The target is putative alpha-neurotoxin RjAa16, from the scorpion Rhopalurus junceus: KEGYPVDWGNCKYECMSDAYCKDLCVDRKAKSGYCYKLNWFCYCEGLPDDSPIKTNGHCRPGGRRK

The starting binder is an antibody Fv: VH: EVQLVQSGAEVKKPGSSVKVSCKASGYTFTDYIMNWVRQAPGQGLEWMGEIDPEDGETFYAQKFQGRVTITADKSTSTAYMELSSLRSEDTAVYYCARLLDEDYDLLFFDYWGQGTTVTVSS VL: DIQMTQSPSSLSASVGDRVTITCRISENVRMKLAWYQQKPGKAPKLLIYAAIILEDGVPSRFSGSGSGTDFTLTISSLQPEDFATYYCQHGYRWPLTFGQGTKLEIK

Predicted complex (target, then binder):
Amino acid sequence: KEGYPVDWGNCKYECMSDAYCKDLCVDRKAKSGYCYKLNWFCYCEGLPDDSPIKTNGHCRPGGRRK
Amino acid sequence: EVQLVQSGAEVKKPGSSVKVSCKASGYTFTDYIMNWVRQAPGQGLEWMGEIDPEDGETFYAQKFQGRVTITADKSTSTAYMELSSLRSEDTAVYYCARLLDEDYDLLFFDYWGQGTTVTVSS
Amino acid sequence: DIQMTQSPSSLSASVGDRVTITCRISENVRMKLAWYQQKPGKAPKLLIYAAIILEDGVPSRFSGSGSGTDFTLTISSLQPEDFATYYCQHGYRWPLTFGQGTKLEIK
């Protein structure tokens, strides 16, 4: 699957470079990733089906509950 | 045009409570988290807490836990902050501030109310 | 709580000068940092968010850089209307905290 990877607070990863996001996505077992230049968040392609991606809910920084 | 308009200045005695209002217009009130930030005279900015107007969920800075109550009225697009057991140290300008992003991934404040001066003196 | 320290606490500069303000943070906040400008008697105004992104309507002489624990706000050619206090703020985890402020005075 594809989407924006999230941390345990449901927050997307800000980016400046495609290389940063590629490394992040590969660490998450994706096939590829890049820095989406319309909103500056990392986007991963080919993630495992159980990998957390942004869907619904707020970003709750520091791992706080939603 | 987004606007946050706050209630007027208050003069309060120690031990009392104050309730400041913040009326939002120009956007869908329930789509953005509302925050409260205060600034004592000549001092910096201090985050107090937030509310999600959609479901009323709140989160407060530890310093104010037990003294602050933040509420929202969807029907009037108005947020409120009530601070109890006031002390002279609570003399400050109180601001409401909206989170930048509907998605709440950008925890920064793009629109601020004009501020409400609360003076606590005997 | 995440500690945020701005440097310098105050400075004086002339119109046309390049001004640099730094924010050092007690832990890695990734790119989750904003800069605000506040003039006396006014609410803060968002200048830069996500460390580098300029808010709509903010002059291009303002720029942000850095990531992690060290961030910089730069004004490339100081104008008279830039006389203000500047604050950094992290959006990384609760509680949200601000730097102590940098007061910019024009000579």
């Amino acid at each position: 699957k594809e989407g924006y990877p999230v941390d345990w607070g449901n927050c997307k990863y800000e980016c400046m470079s495609d290389a940063y996001c590629k490394d992040l996505c590969v660490d998450r077992k994706a096939k590829s990733g890049y820095c989406y230049k319309l909103n500056w968040f990392c986007y991963c392609e080919g993630l495992p089906d159980d990998s957390p991606i942004k869907t619904n809910g707020h970003c709750r920084p520091g791992g706080r509950r939603k | 045009e987004v606007q946050l308009v706050q209630s007027g200045a208050e003069v309060k005695k120690p031990g009392s409570s104050v309730k400041v209002s913040c009326k939002a217009s120009g956007y869908t009130f329930t789509d953005y988290i509302m925050n409260w930030v205060r600034q004592a005279p000549g001092q910096g900015l201090e985050w107090m807490g937030e509310i999600d107007p959609e479901d009323g969920e709140t989160f407060y800075a530890q310093k104010f836990q037990g003294r602050v109550t933040i509420t929202a009225d969807k029907s009037t697009s108005t947020a409120y902050m009530e601070l109890s057991s006031l002390r002279s140290e609570d003399t400050a300008v109180y601001y409401c501030a909206r989170l930048l992003d509907e998605d709440y991934d950008l925890l920064f404040f793009d629109y601020w109310g004009q501020g409400t001066t609360v003076t606590v003196s005997s | 709580d995440i500690q945020m320290t701005q440097s310098p606490s105050s400075l004086s500069a002339s119109v046309g000068d390049r001004v640099t303000i730094t924010c050092r943070i007690s832990e890695n906040v990734r790119m989750k940092l904003a800069w605000y400008q506040q003039k006396p008697g006014k609410a803060p105004k968002l200048l830069i968010y996500a460390a580098i992104i300029l808010e709509d309507g903010v002059p291009s002489r303002f720029s942000g850089s850095g990531s992690g624990t060290d961030f910089t706000l730069t004004i490339s050619s100081l104008q008279p209307e830039d006389f203000a206090t500047y604050y950094c703020q992290h959006g990384y985890r609760w509680p949200l905290t601000f730097g102590q402020g940098t007061k910019l005075e024009i000579k």

The site consists mostly of target loops, including N10 to K12, E14 to M16, L38, N39, K54, G57 to R60 and R64, along with W40 and F41 on a strand and helical P61 and G62. Binder residues are labelled HC (heavy chain) or LC (light chain), and unlabelled residues are the target's. Numbering runs sequentially along each chain. Every structure and binding outcome here is computed, not measured.

Is the HC D52H + HC Y104G + LC R30Y design a weaker or stronger partner for the target? These mutations fall in CDR-H2, CDR-H3 and CDR-L1 of a starting design that the prediction cannot place reliably, so the old contacts are unknown. Weaker, the prediction says. The variant cannot be placed either, leaving no contacts to explain why.

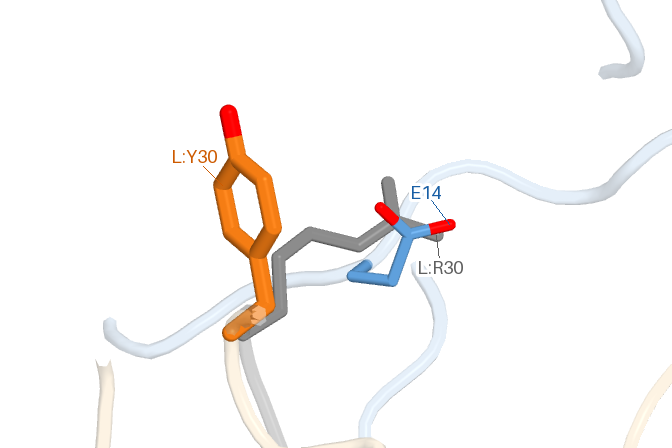
LC R30Y near target E14, with the old side chain gray, the new one orange and target residues blue. The close-ups each come from a single predicted structure, whose polar contacts are dashed; a bond that most other predictions lack is treated as absent in the text.

Is HC D52T + HC E57P + HC L107I + LC G91D, again at positions without known contacts, an improvement or a regression? A predicted regression. Two acids leave CDR-H2 and one enters CDR-L3, but with the placement still uncertain, none can be blamed.

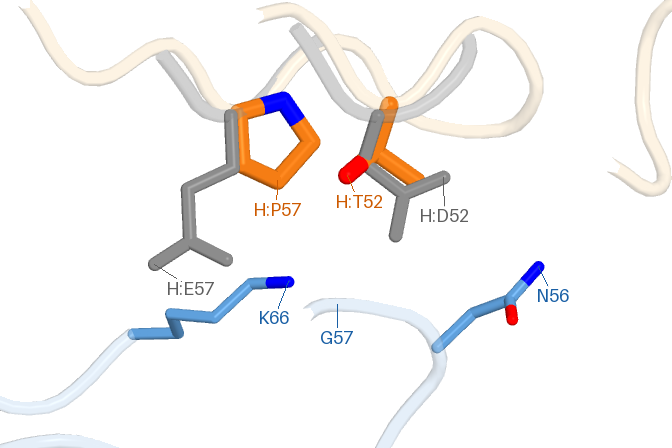
HC E57P and HC D52T with target N56, G57 and K66.

Does LC R30Y alone, trading a positive charge for an aromatic ring, strengthen the starting design's binding? No, predicted binding gets weaker. Neither side chain has a dependable partner to suggest a reason.

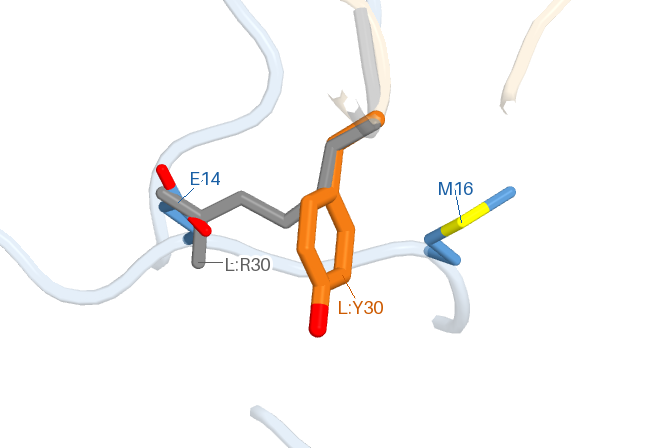
LC R30Y with target E14 and M16.

Does HC D52A + HC Y104R + LC R30Y + LC Y92H, on the same unplaced start, hurt or help? It hurts, by prediction. The complex remains too uncertain to interpret.

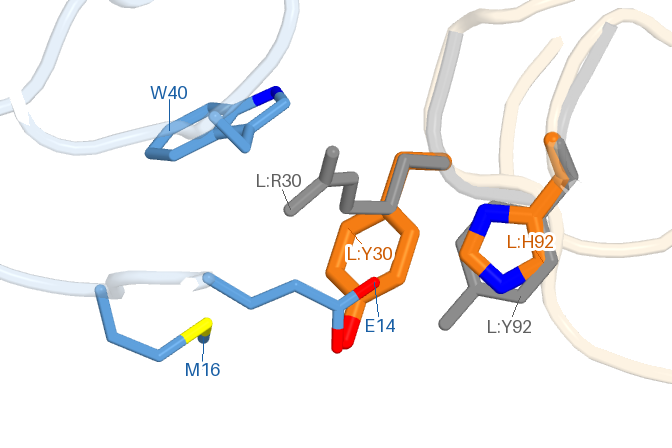
LC R30Y and LC Y92H with target E14, M16 and W40.

How would HC Y104G + LC K32Q + LC Y92L, removing two rings and a charge with no known partners, change the interaction? It is predicted to strengthen it greatly, and this becomes the best design so far. A well-defined complex appears: LC Q32 and LC L92 both rest against E14, the LC L92 backbone hydrogen-bonds to R64, and HC G104 grazes H58 and C59. Less bulk may let the loops settle closer, though no single mutation can claim the credit.

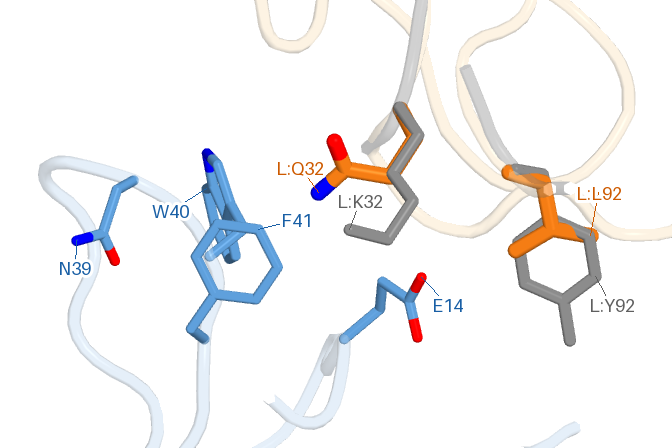
LC K32Q and LC Y92L with target E14, N39, W40 and F41.

Is HC E57W + HC D103H + HC D105Q + LC R93D a weaker or stronger partner? HC E57 forms a salt bridge with R60, HC D103 with K12, and HC D105 with K54 and R64, while LC R93 only brushes R64. Much weaker, the model suggests, and the defined complex is lost. Removing acids that face a basic surface is the likely cause.

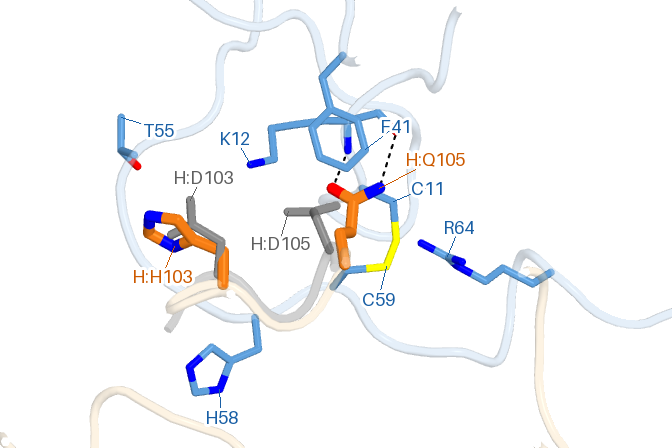
HC D105Q and HC D103H with target K12, F41, C59 and R64.

HC D52 hydrogen-bonds to H58 and pairs with the charge of R60, so is HC D52H an improvement or a regression over the best design so far? A large predicted regression, with no reliable placement. In this setting, the salt bridge may be helping to hold CDR-H2 down.

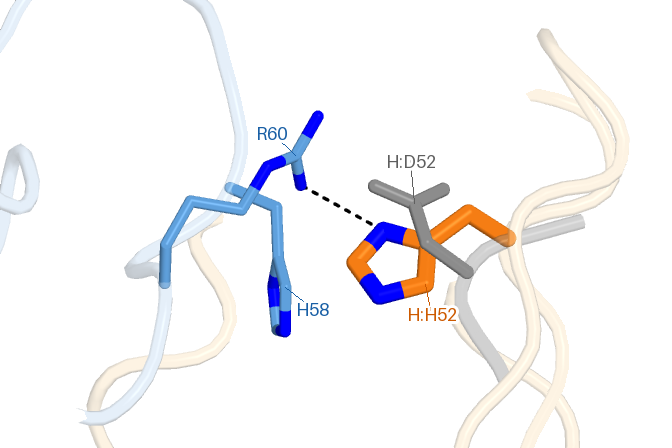
HC D52H with target H58 and R60.

Does HC I33V + HC L107Y + LC Q32L + LC W94Y strengthen binding? HC I33 lies against H58, HC L107 grazes R64, LC Q32 meets E14, and LC W94 covers C59, R60 and P61. No, predicted binding gets far weaker. No trustworthy complex remains; several contacts are disturbed together, and their shares cannot be separated.

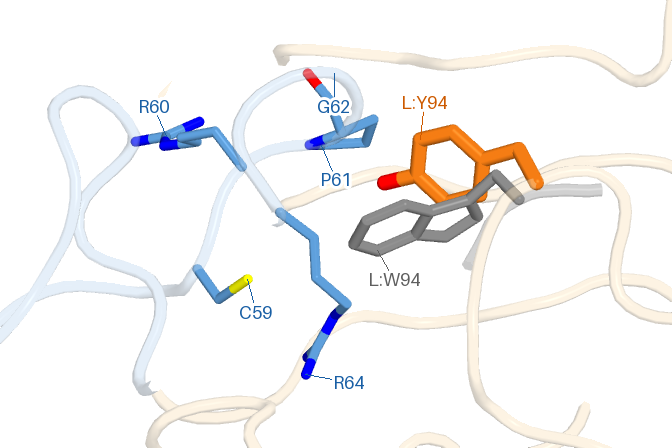
LC W94Y overlaid on the earlier complex, with target C59, R60 and P61.

Does HC E50Q + HC D55N + HC D105L hurt or help? HC E50 just reaches P61, HC D55 pairs with R60, and HC D105 adds a hydrogen bond with the K12 backbone to its salt bridges. It hurts badly in the prediction, and the placement becomes uncertain. Lost negative charge is again a plausible reason, and leucine cannot make aspartate's side-chain hydrogen bonds.

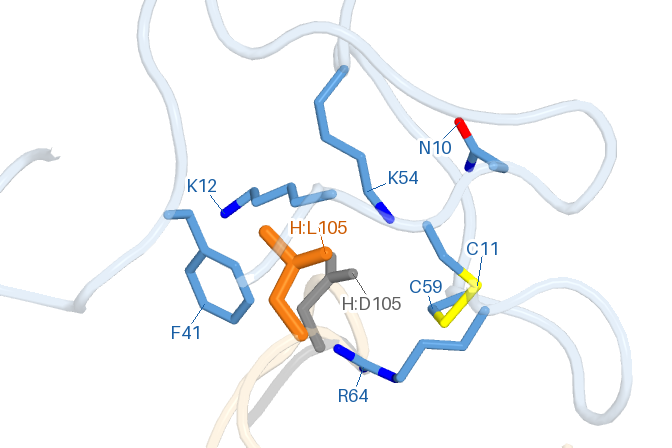
HC D105L overlaid on the earlier complex, with target K12, F41, K54 and R64.

How would LC Q32R, where glutamine rests against E14, change the interaction? It is expected to weaken it sharply. Although arginine could pair with glutamate, the model no longer settles on a complex. The starting design has lysine here, so perhaps a long, positive side chain fits poorly this close to K12.

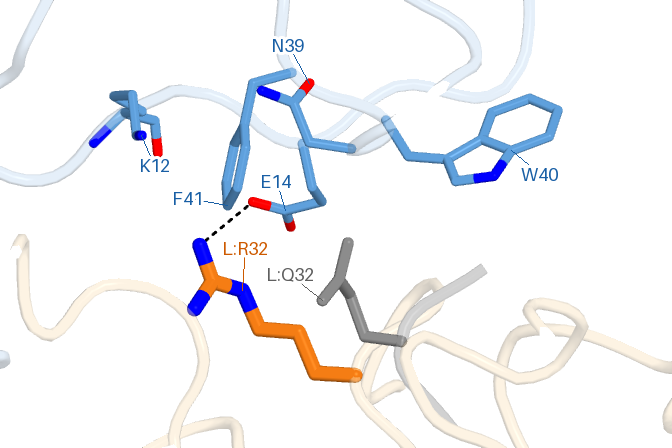
LC Q32R with target K12, E14, N39 and W40.

Is HC D52N + HC G104R + HC L106M a weaker or stronger partner? HC D52 engages H58 and R60, HC G104 skims H58 and C59, and HC L106 leans on F41. Far weaker, as modelled, with no dependable placement. Arginine may crowd the space that glycine leaves, but the lost acid or the altered F41 contact could also matter.

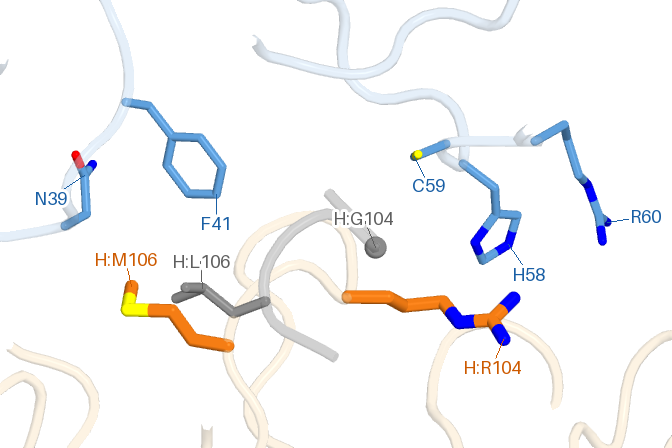
HC L106M and HC G104R with target F41, H58, C59 and R60.

Is HC Y32L + HC E102L + LC R30S + LC M31F an improvement or a regression? HC Y32 brushes H58, the HC E102 backbone hydrogen-bonds to H58, LC R30 lies along E14, C15 and M16, and LC M31 meets W40. Neither; it is predicted to perform on par and is not kept. Both heavy-chain contacts survive, probably because they depend little on the side chain. LC S30 gives up C15 and HC D52 stops packing against H58, while LC F31 adds M16, so losses and gains may cancel.

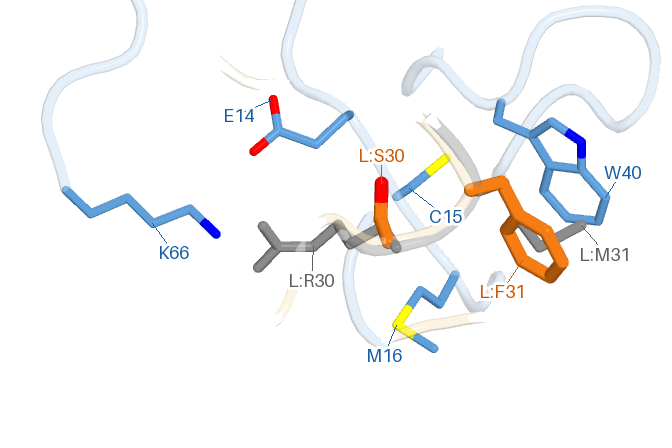
LC R30S and LC M31F with target E14, C15, M16 and W40.

Does LC R30Y strengthen binding now that the arginine lies along E14, C15 and M16? Yes, it strengthens predicted binding and is carried forward. Tyrosine covers the same residues, LC Q32 gains a hydrogen bond to the N39 backbone, and LC W94 loses touch with R60. A ring may suit the sulfur-containing C15 and M16, but since this mutation sets the starting design back, the benefit seems to require loops that are already seated.

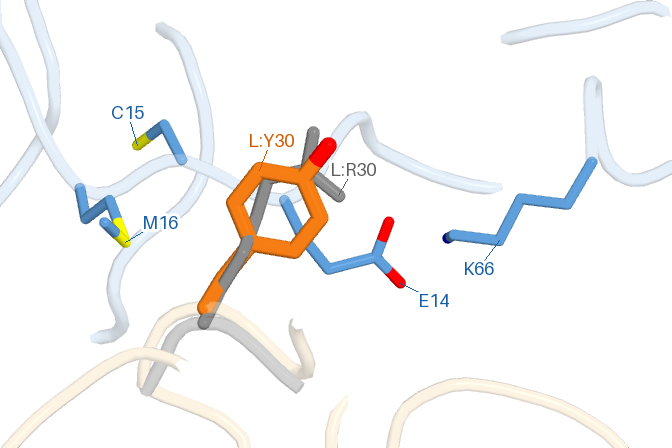
LC R30Y with target E14, C15 and M16.

Does HC Y32G + HC D103N + HC L106N hurt or help? HC Y32 grazes H58, HC D103 pairs with K12 and bonds through its backbone to K54 and C59, and HC L106 rests on N39 and F41. It is predicted to hurt greatly, leaving no well-defined complex. Asparagine probably replaces neither the charge facing K12 nor the hydrophobic surface facing F41.

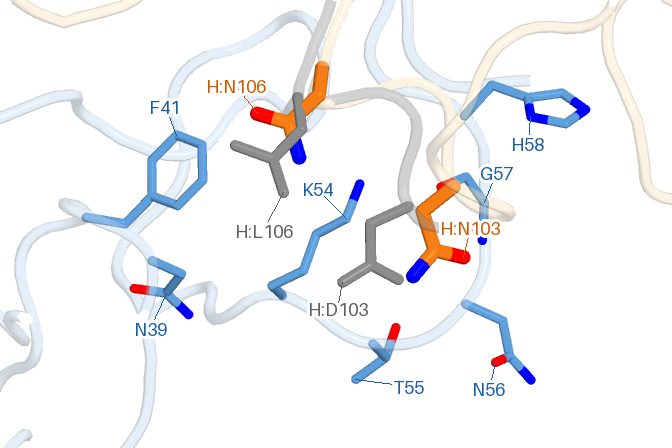
HC D103N and HC L106N with target N39, F41, K54 and H58.

How would HC Y32N + HC D52H + LC I53T + LC W94H change the interaction? HC Y32 brushes H58, HC D52 holds H58 and R60, LC I53 lies against L38, and LC W94 spans C59, P61 and R64. It is predicted to strengthen it, and the mutations are kept. HC H52 loses the salt bridge but still hydrogen-bonds to H58 and packs against H58 and R60. HC N32 still brushes H58, LC T53 only grazes L38, and LC H94 retains just P61. Elsewhere, HC E50 leaves P61 and HC E102 loses its backbone bond to H58. These thinner contacts do not explain the gain, and given how HC D52H fares alone, histidine's effect appears to depend on the surrounding mutations.

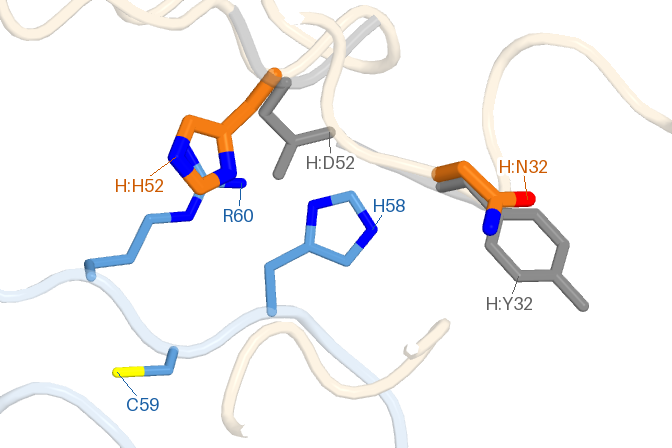
HC D52H and HC Y32N with target H58, C59 and R60.

That design is the best overall, with a confidently modelled interface and far better predicted binding than the start. It carries HC Y32N + HC D52H + HC Y104G + LC R30Y + LC K32Q + LC I53T + LC Y92L + LC W94H.

Its sequence is: VH: EVQLVQSGAEVKKPGSSVKVSCKASGYTFTDNIMNWVRQAPGQGLEWMGEIHPEDGETFYAQKFQGRVTITADKSTSTAYMELSSLRSEDTAVYYCARLLDEDGDLLFFDYWGQGTTVTVSS VL: DIQMTQSPSSLSASVGDRVTITCRISENVYMQLAWYQQKPGKAPKLLIYAAITLEDGVPSRFSGSGSGTDFTLTISSLQPEDFATYYCQHGLRHPLTFGQGTKLEIK

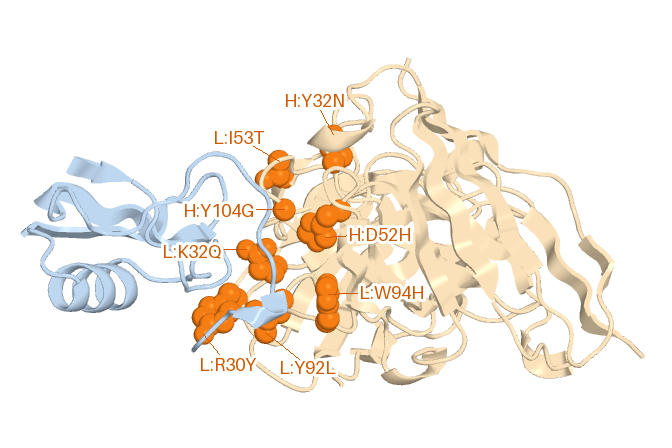
The final complex, with the target pale blue, the binder pale orange and the mutated side chains as orange spheres.

So what does this target want? The predictions favor acids facing its basic residues: HC D103 and HC D105 for K12 and K54, and HC D55 and HC E57 for R60. They favor hydrophobic or aromatic packing from HC L106 on F41, HC F59 on P61, LC M31 on W40 and LC Y30 along E14 to M16. H58 takes packing from HC I33 and hydrogen bonds from the HC D31 backbone and HC H52. Uncharged LC Q32 and LC L92 suit E14, with room-saving glycine at HC G104.

The predictions argue against arginine at LC position 32 and, less directly, against neutralizing the CDR-H3 aspartates or putting bulk back at HC position 104, changes tested only alongside others. They favor tyrosine at LC position 30 and histidine at HC position 52 only in the company of other mutations, so neither should be assumed to transfer alone.